# Variants of a minibinder against an MmcB-related protein

The target was a DNA repair protein MmcB-related protein from Sphingomonadales, or possibly one domain of it, and the binder was a 63-residue minibinder.

Target sequence: MATSPACFEDGPLVAADVARGVARLLFRQDLVALCEVPLGNGRRADIMALDARGCITIVEIKCSRADLRGDAKWRDYLDYCDRFLWAVPAGFDLAPFEEEHFLPQVAGLIVADRYDAAILRDPAHRPLAGARRKTETLRFARRAAQRLLGSLDPGLAGLD

Starting design: QSERFESEEVREKFLEFLERTEPFFAERFDELVNDDGELDYSGKYGGILRVAYQYFLRLYRAQ

Predicted starting complex, target first:
Amino acid sequence: MATSPACFEDGPLVAADVARGVARLLFRQDLVALCEVPLGNGRRADIMALDARGCITIVEIKCSRADLRGDAKWRDYLDYCDRFLWAVPAGFDLAPFEEEHFLPQVAGLIVADRYDAAILRDPAHRPLAGARRKTETLRFARRAAQRLLGSLDPGLAGLD
Amino acid sequence: QSERFESEEVREKFLEFLERTEPFFAERFDELVNDDGELDYSGKYGGILRVAYQYFLRLYRAQ
């Protein structure tokens, strides 16, 4: 449903707003993204994106300070991507992302609103091992195809 | 609504920052700065632009 900007324009940004802005950013950088991607270690990435050369990017969305402080296992994502970035809504206090336990020399930083997003800090590029890259690229491709088939055939929906 | 750059050096360094981190905004920089030479927060990118500039200033001042 297309709405006028009035209904929730002034309300706080939620994860879906951030995800939409991030997806637009990634797309203009020639990446394609999936949301809510299960990983082999039991975690679920908010956004995983893939470029034409097999570079894997994970973006984790944090919409509140409590959400950020409560994620003790976020480093588990680093074994499943070449690039890792935090994404936060416009207006979020960015100071915590400079703290050592959030690895500012490794993790990038994205700010988003309802309309778009921008990278504020580039992530380090930490190449995945070739075997992991092959595995995760195949999993990404199969998941994308499965979700597409599920959107076209309800009998195949929900299989991941 | 708008914010004056602290100096011409700051303006140049902010453009360099955008060229590195968000080339999309760097390419459109003329649209992001008004006729008075100030960052224009009234457009559709205004909220993101404000955050980007404040983050840049924090880095710039920390040197």

All structures and changes in binding described here were predicted, not measured.

The starting design sat mainly along the target's strand residues from Leu109 to Leu120. From binder helix 1, Phe17 and Thr21 rested on target Leu120, and Thr21 hydrogen-bonded to the Ile119 backbone. Binder loop residue Glu22 bonded to that backbone too, touched Ala118 and formed a salt bridge with Arg28 on a target helix. From binder helix 2, Phe24 lay against target Arg28 and Phe25 against Ala118.

Binder loop residue Tyr45 covered target Asp116. Along binder helix 3, Ile48 met target Asp113, Asp116 and Ala117, and Val51 met target Ala90 and Val111. Tyr55 lay against target Leu94, Leu109 and Leu120 and hydrogen-bonded to Glu98.

Each mutant was made by editing the binder that was the best design so far.

## 1. Arg20Pro/Ile48Val

On a quick pass, Arg20Pro/Ile48Val seemed to hurt predicted binding. Arg20 had only grazed target Asp122, while Ile48 had sat against Asp113, Asp116 and Ala117. The mutant could not be placed reliably. Proline may have disturbed helix 1, or valine may have been too short.

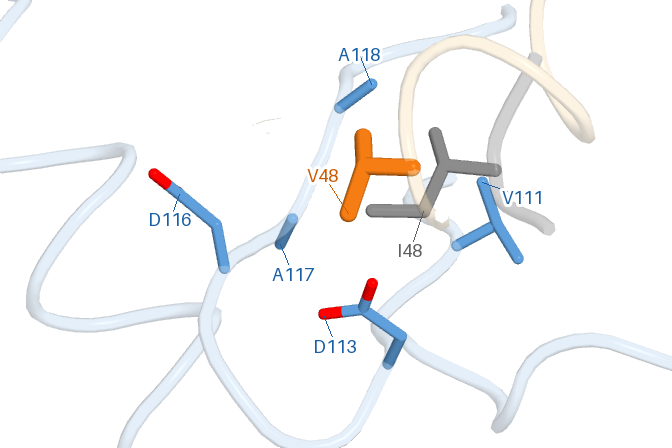
Ile48Val near target Asp113, Asp116 and Ala117, with the old side chain gray, the new one orange and target residues blue. Each close-up shows one of several predicted models, with close polar atoms joined by dashes; some don't hold up in repeat predictions, and the text doesn't count them.

## 2. Ala52Tyr

Against the starting design, Ala52Tyr was predicted to lose heavily on binding. Ala52, in helix 3, had just brushed target Leu120, and with tyrosine no dependable complex emerged. The ring was probably too large for the space.

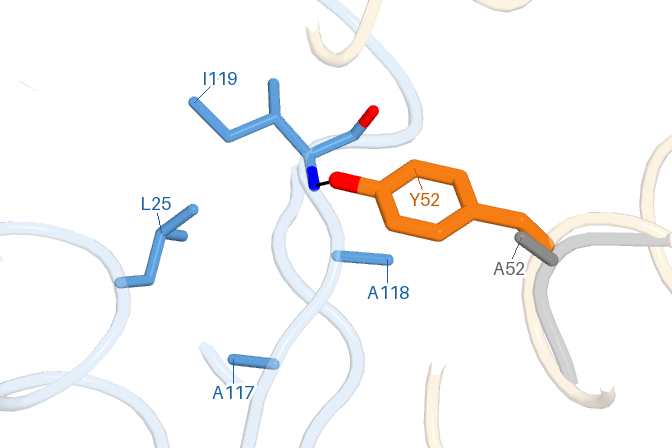
Ala52Tyr with target Leu25, Ala117, Ala118 and Ile119, the old binder overlaid on the new pose.

## 3. Phe17Tyr

Given Phe17Tyr, the binder was expected to bind the target better. The ring's nonpolar contact with target Leu120 gave way to a hydrogen bond to its backbone, and binder Thr21 lost contact with Leu120. The hydroxyl plausibly satisfied an exposed backbone group on the strand. This edit was carried forward.

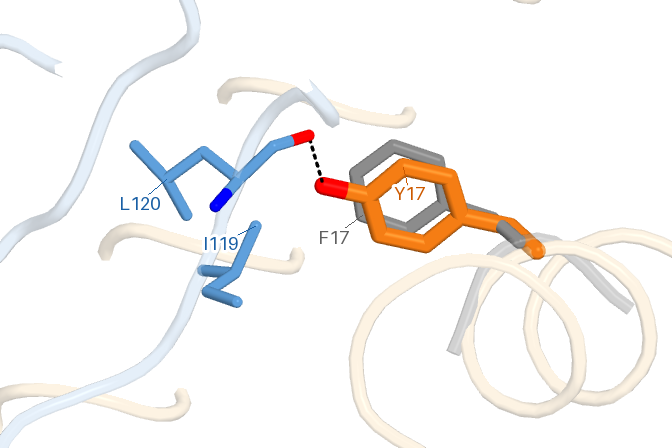
Phe17Tyr beside target Ile119 and Leu120.

## 4. Phe24Gln/Phe25Val

For Phe24Gln/Phe25Val, the computed strength of binding shrank sharply. Gln24 stayed against target Arg28 and added a hydrogen bond to its backbone, while Val25 left Ala118 and only skimmed Arg28. The new bond apparently could not make up for two lost rings.

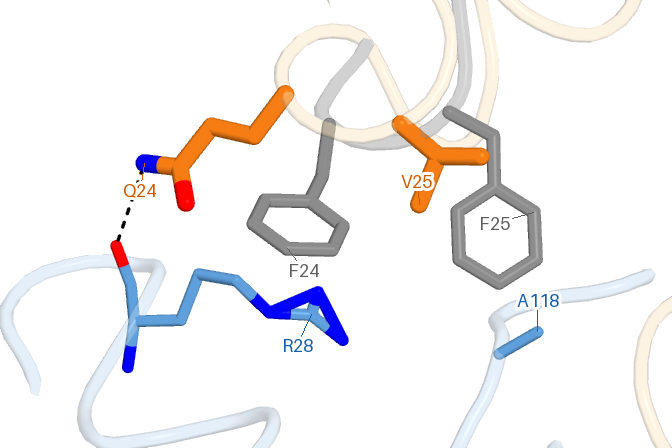
Phe24Gln/Phe25Val with target Arg28 and Ala118.

## 5. Phe24Leu/Ile48Met

As modelled, Phe24Leu/Ile48Met engaged the target far less strongly than the best design so far. Both positions kept their target neighbors. Binder Glu22 and Phe25 came off target Ala118, although Arg20 gained a salt bridge to target Asp122 and Thr21 gained contacts with target Gln29 and Ile119. Side-chain shape may have mattered, but the contacts did not clearly explain the drop.

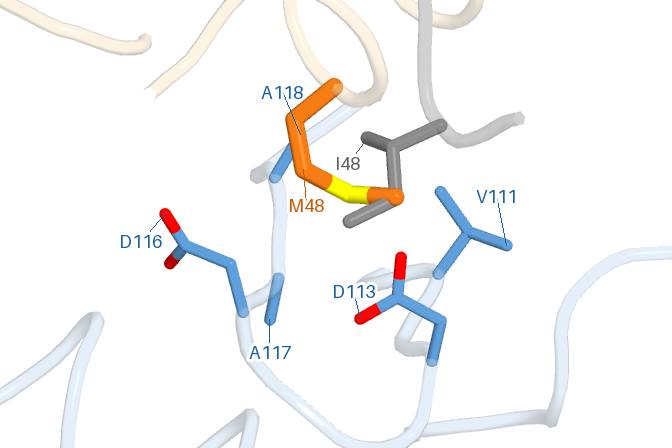
Ile48Met among target Val111, Asp113, Asp116, Ala117 and Ala118.

## 6. Phe24Gln

Phe24Gln alone appeared to hurt predicted binding badly. Glutamine again lay against target Arg28 and bonded to its backbone, while binder Phe25 shifted from target Ala118 to Arg28. This edit was thus enough for a large loss without Phe25Val. A flat aromatic face probably suited the arginine better than a flexible amide did.

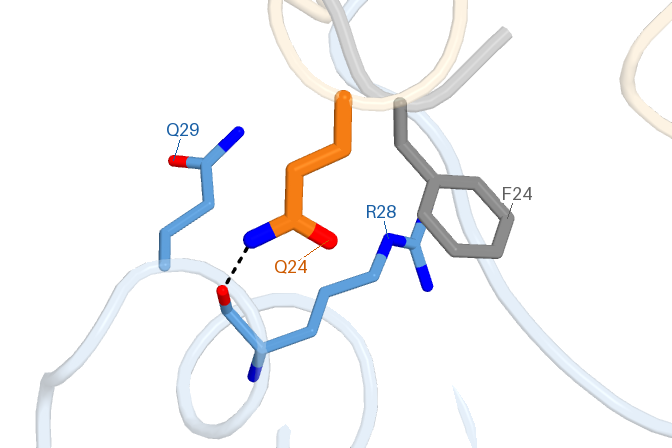
Phe24Gln beside target Arg28 and Gln29.

## 7. Phe24Trp

Against the best design so far, Phe24Trp roughly tied on predicted binding. Tryptophan rested on target Arg28 as phenylalanine had, and binder Val51 picked up target Leu120. Either ring can stack against arginine's charged group, which may explain the tolerance. Phe24 was retained.

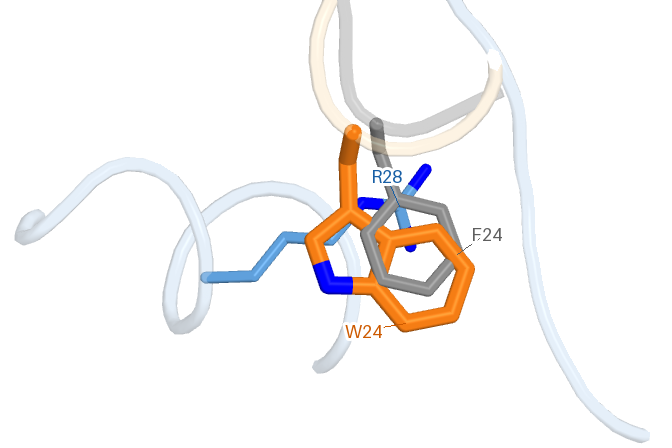
Phe24Trp beside target Arg28.

## 8. Tyr55Phe

With Tyr55Phe, the binder was expected to bind far worse. Tyr55 had hydrogen-bonded to target Glu98 and leaned on Leu120, and without its hydroxyl the binder found no reliable position. That polar tip may have helped orient helix 3.

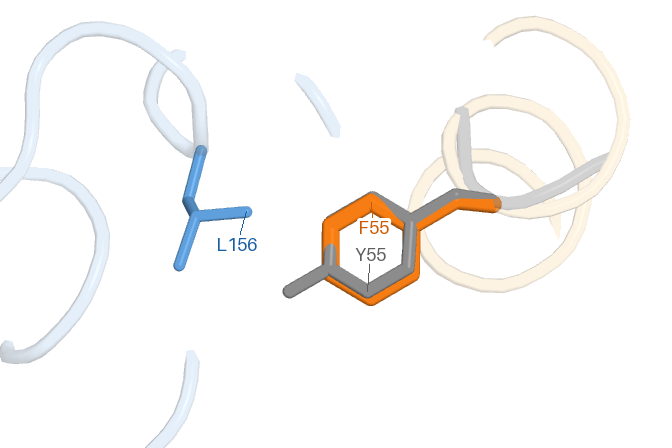
Tyr55Phe with target Leu156, the old binder overlaid on the new pose.

## 9. Ile48Met/Val51Trp

For Ile48Met/Val51Trp, modelled binding strength fell steeply. Ile48 had nestled among target Val111, Asp113 and Asp116 to Ala118, and Val51 against target Ala90 and Val111. The mutant's placement was uncertain. Tryptophan may have crowded this close-fitting face, though its effect could not be separated from methionine's.

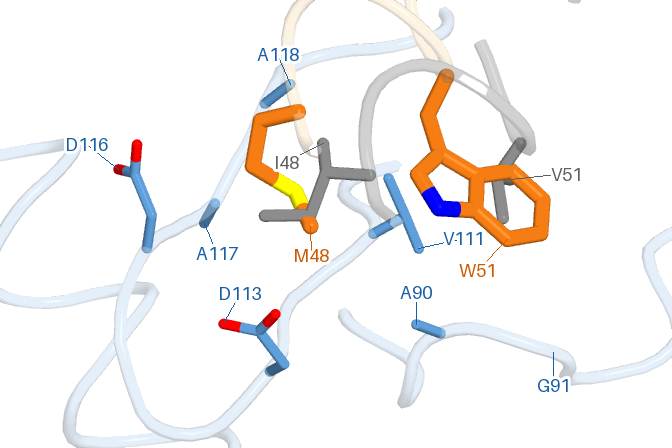
Ile48Met/Val51Trp with target Ala90, Gly91, Val111, Asp113 and Asp116 to Ala118.

## 10. Glu22Val/Tyr45Lys

Glu22Val/Tyr45Lys was predicted to engage the target much less strongly than the best design so far. Val22 still touched target Ala118 but lost the Arg28 salt bridge and the Ile119 backbone bond. Lys45 formed a salt bridge with target Asp116 in place of the ring contact, which apparently did not offset the losses.

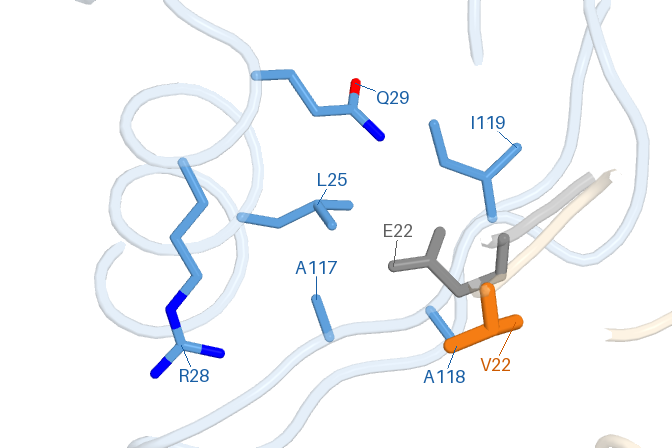
Glu22Val near target Arg28, Ala118 and Ile119.

## 11. Phe25Ser

Phe25Ser seemed to weaken computed binding. Phenylalanine had covered target Ala118, whereas serine made no lasting contact. Binder Glu22 also lost target Ala118 and Ile119, and Phe24 left target Arg28, despite new contacts from binder Pro23 and Val51. The ring probably helped hold its neighbors in place.

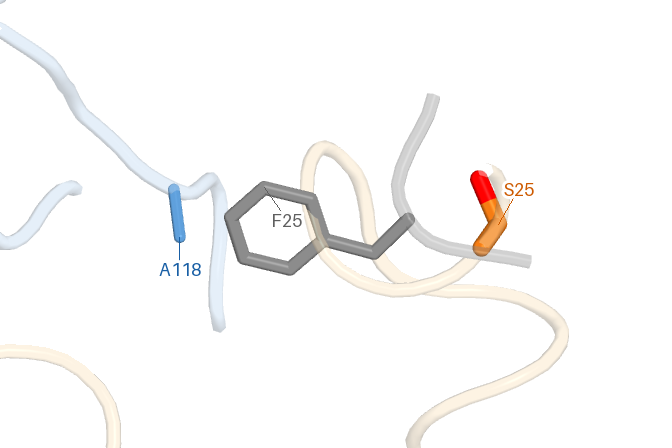
Phe25Ser near target Ala118.

## 12. Ile48Ala

Against the best design so far, Ile48Ala lost by a wide margin in predicted binding. Isoleucine had spanned the target patch around Val111, Asp113 and Ala117, and alanine gave no trustworthy complex. A methyl group was presumably too small to fill that space.

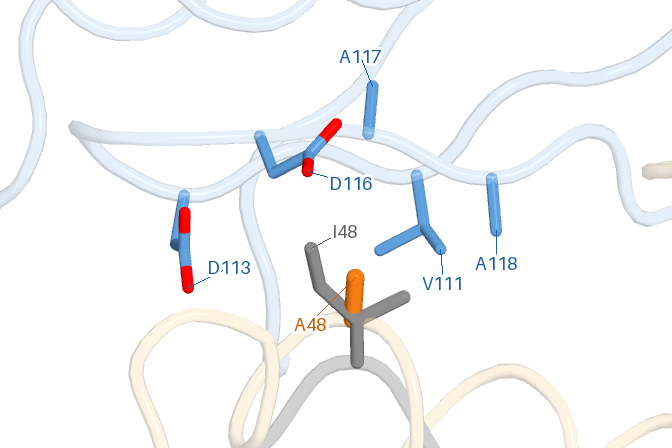
Ile48Ala with target Val111, Asp113, Asp116, Ala117 and Ala118.

## 13. Glu22Asp/Ala52Ile

Given Glu22Asp/Ala52Ile, the binder was expected to bind better. The shorter Asp22 kept the salt bridge to target Arg28 and the Ile119 backbone bond but let go of Ala118. Ile52 settled against target Ala118 and Leu120, where alanine had hardly reached Leu120. Filling that nonpolar gap may have helped, though neither edit was tested alone. Both were carried forward.

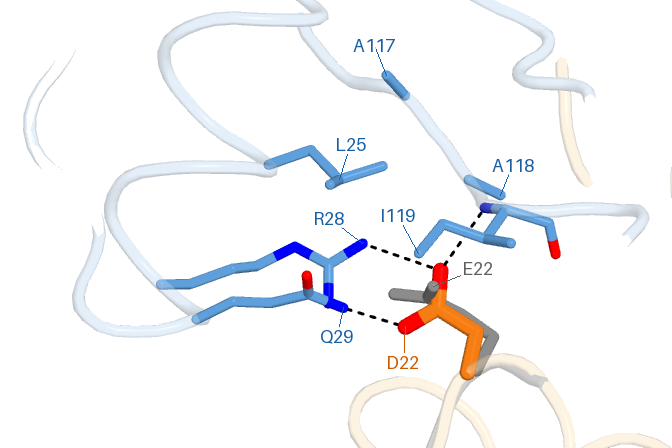
Glu22Asp near target Arg28, Ala118 and Ile119.

## 14. Val51Thr

For Val51Thr, the predicted strength of binding grew. Threonine kept valine's contact with target Val111 and traded the one with Ala90 for a hydrogen bond to the Gly91 backbone. Binder Phe25 gained target Ala117, and Ile48 gained target Val111. A valine-like shape bearing a hydroxyl seemed to suit this meeting of strand and loop. The edit was carried forward.

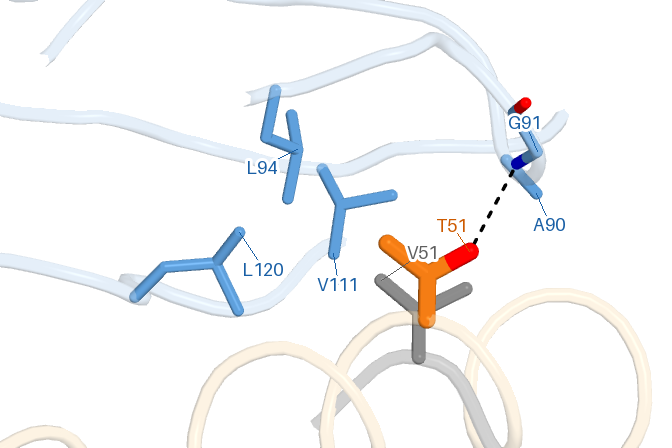
Val51Thr with target Ala90, Gly91 and Val111.

## 15. Asp22Tyr/Tyr45Asn

As modelled, Asp22Tyr/Tyr45Asn engaged the target far more weakly than the best design so far. Tyr22 abandoned target Arg28 and Ile119 for Asp116 and Ala118, while Asn45 left target Asp116 to hydrogen-bond with Asp113. Binder Phe24 and Phe25 both lost their contacts. Removing the acid may have unseated helix 2, but the missing ring at 45 could also have contributed.

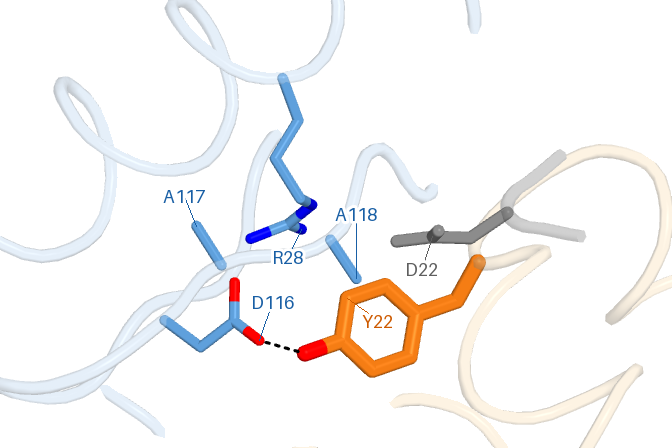
Asp22Tyr with target Arg28 and Asp116 to Ala118, the old binder overlaid on the new pose.

## 16. Tyr45Lys

On its own, Tyr45Lys appeared to hurt predicted binding severely. Lysine formed a salt bridge with target Asp116, where the ring had rested, but binder Phe25 and Ile48 both lost target Ala117, and Ile48 also lost Val111. An exposed charge pair competes with water and was probably a poor substitute for the ring's broad contact.

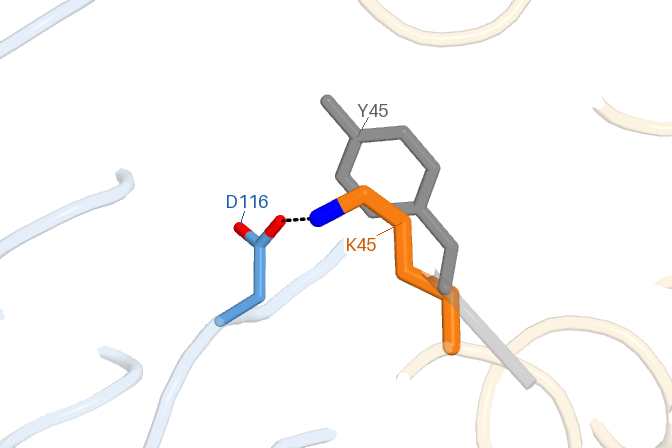
Tyr45Lys beside target Asp116.

## 17. Gly47Leu/Tyr55Asp

Against the best design so far, Gly47Leu/Tyr55Asp was computed to lose heavily on binding. Gly47, in helix 3, had lightly touched target Ala90 and Asp113, and Tyr55 had covered target Leu94, Leu109 and Leu120. No convincing arrangement emerged. A charge facing those leucines, added bulk at 47, or both could have been responsible.

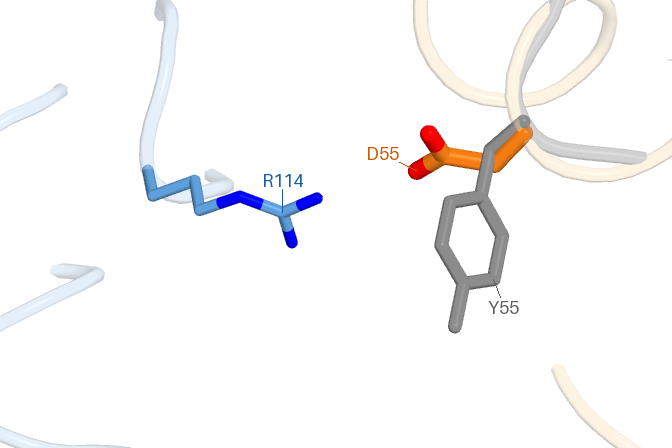
Tyr55Asp with target Arg114, the old binder overlaid on the new pose.

## The final design and what the target wants

The best design overall was mutant 14, carrying Phe17Tyr/Glu22Asp/Val51Thr/Ala52Ile. It was predicted to bind far better than the start, with a confidently modelled interface.

Final design: QSERFESEEVREKFLEYLERTDPFFAERFDELVNDDGELDYSGKYGGILRTIYQYFLRLYRAQ

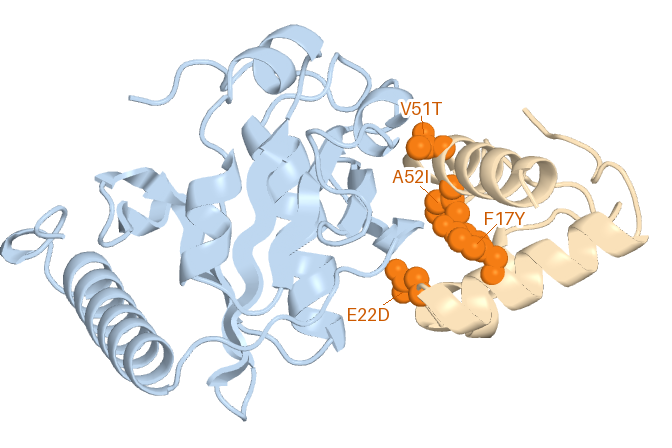
The whole final complex, with the target pale blue, the binder pale orange and side chains that differ from the start as orange spheres.

The predictions favored a closely fitted helix 3 over the target's strands: isoleucine at binder position 48 against target Val111 to Asp113, Asp116 and Ala117, and tyrosine at 55 over the target's leucine patch. Phenylalanine did not substitute at 55, although the bond to target Glu98 was absent from the final model, leaving the hydroxyl's role uncertain. Isoleucine at 52, facing target Ala118 and Leu120, was favored together with Asp22.

Around target Arg28, the predictions favored an acid at binder position 22 and an aromatic ring at 24, with Phe25 over target Ala117 and Ala118 and Tyr45 over target Asp116. They also favored hydroxyls that reached the target backbone while preserving side-chain shape, as Tyr17 and Thr51 did.

The predictions argued against trading the rings at 24, 25 or 45 for nonaromatic polar side chains, even where a hydrogen bond or salt bridge appeared. They also disfavored shrinking Ile48 and placing a bulky ring at 52 or, less certainly, at 51.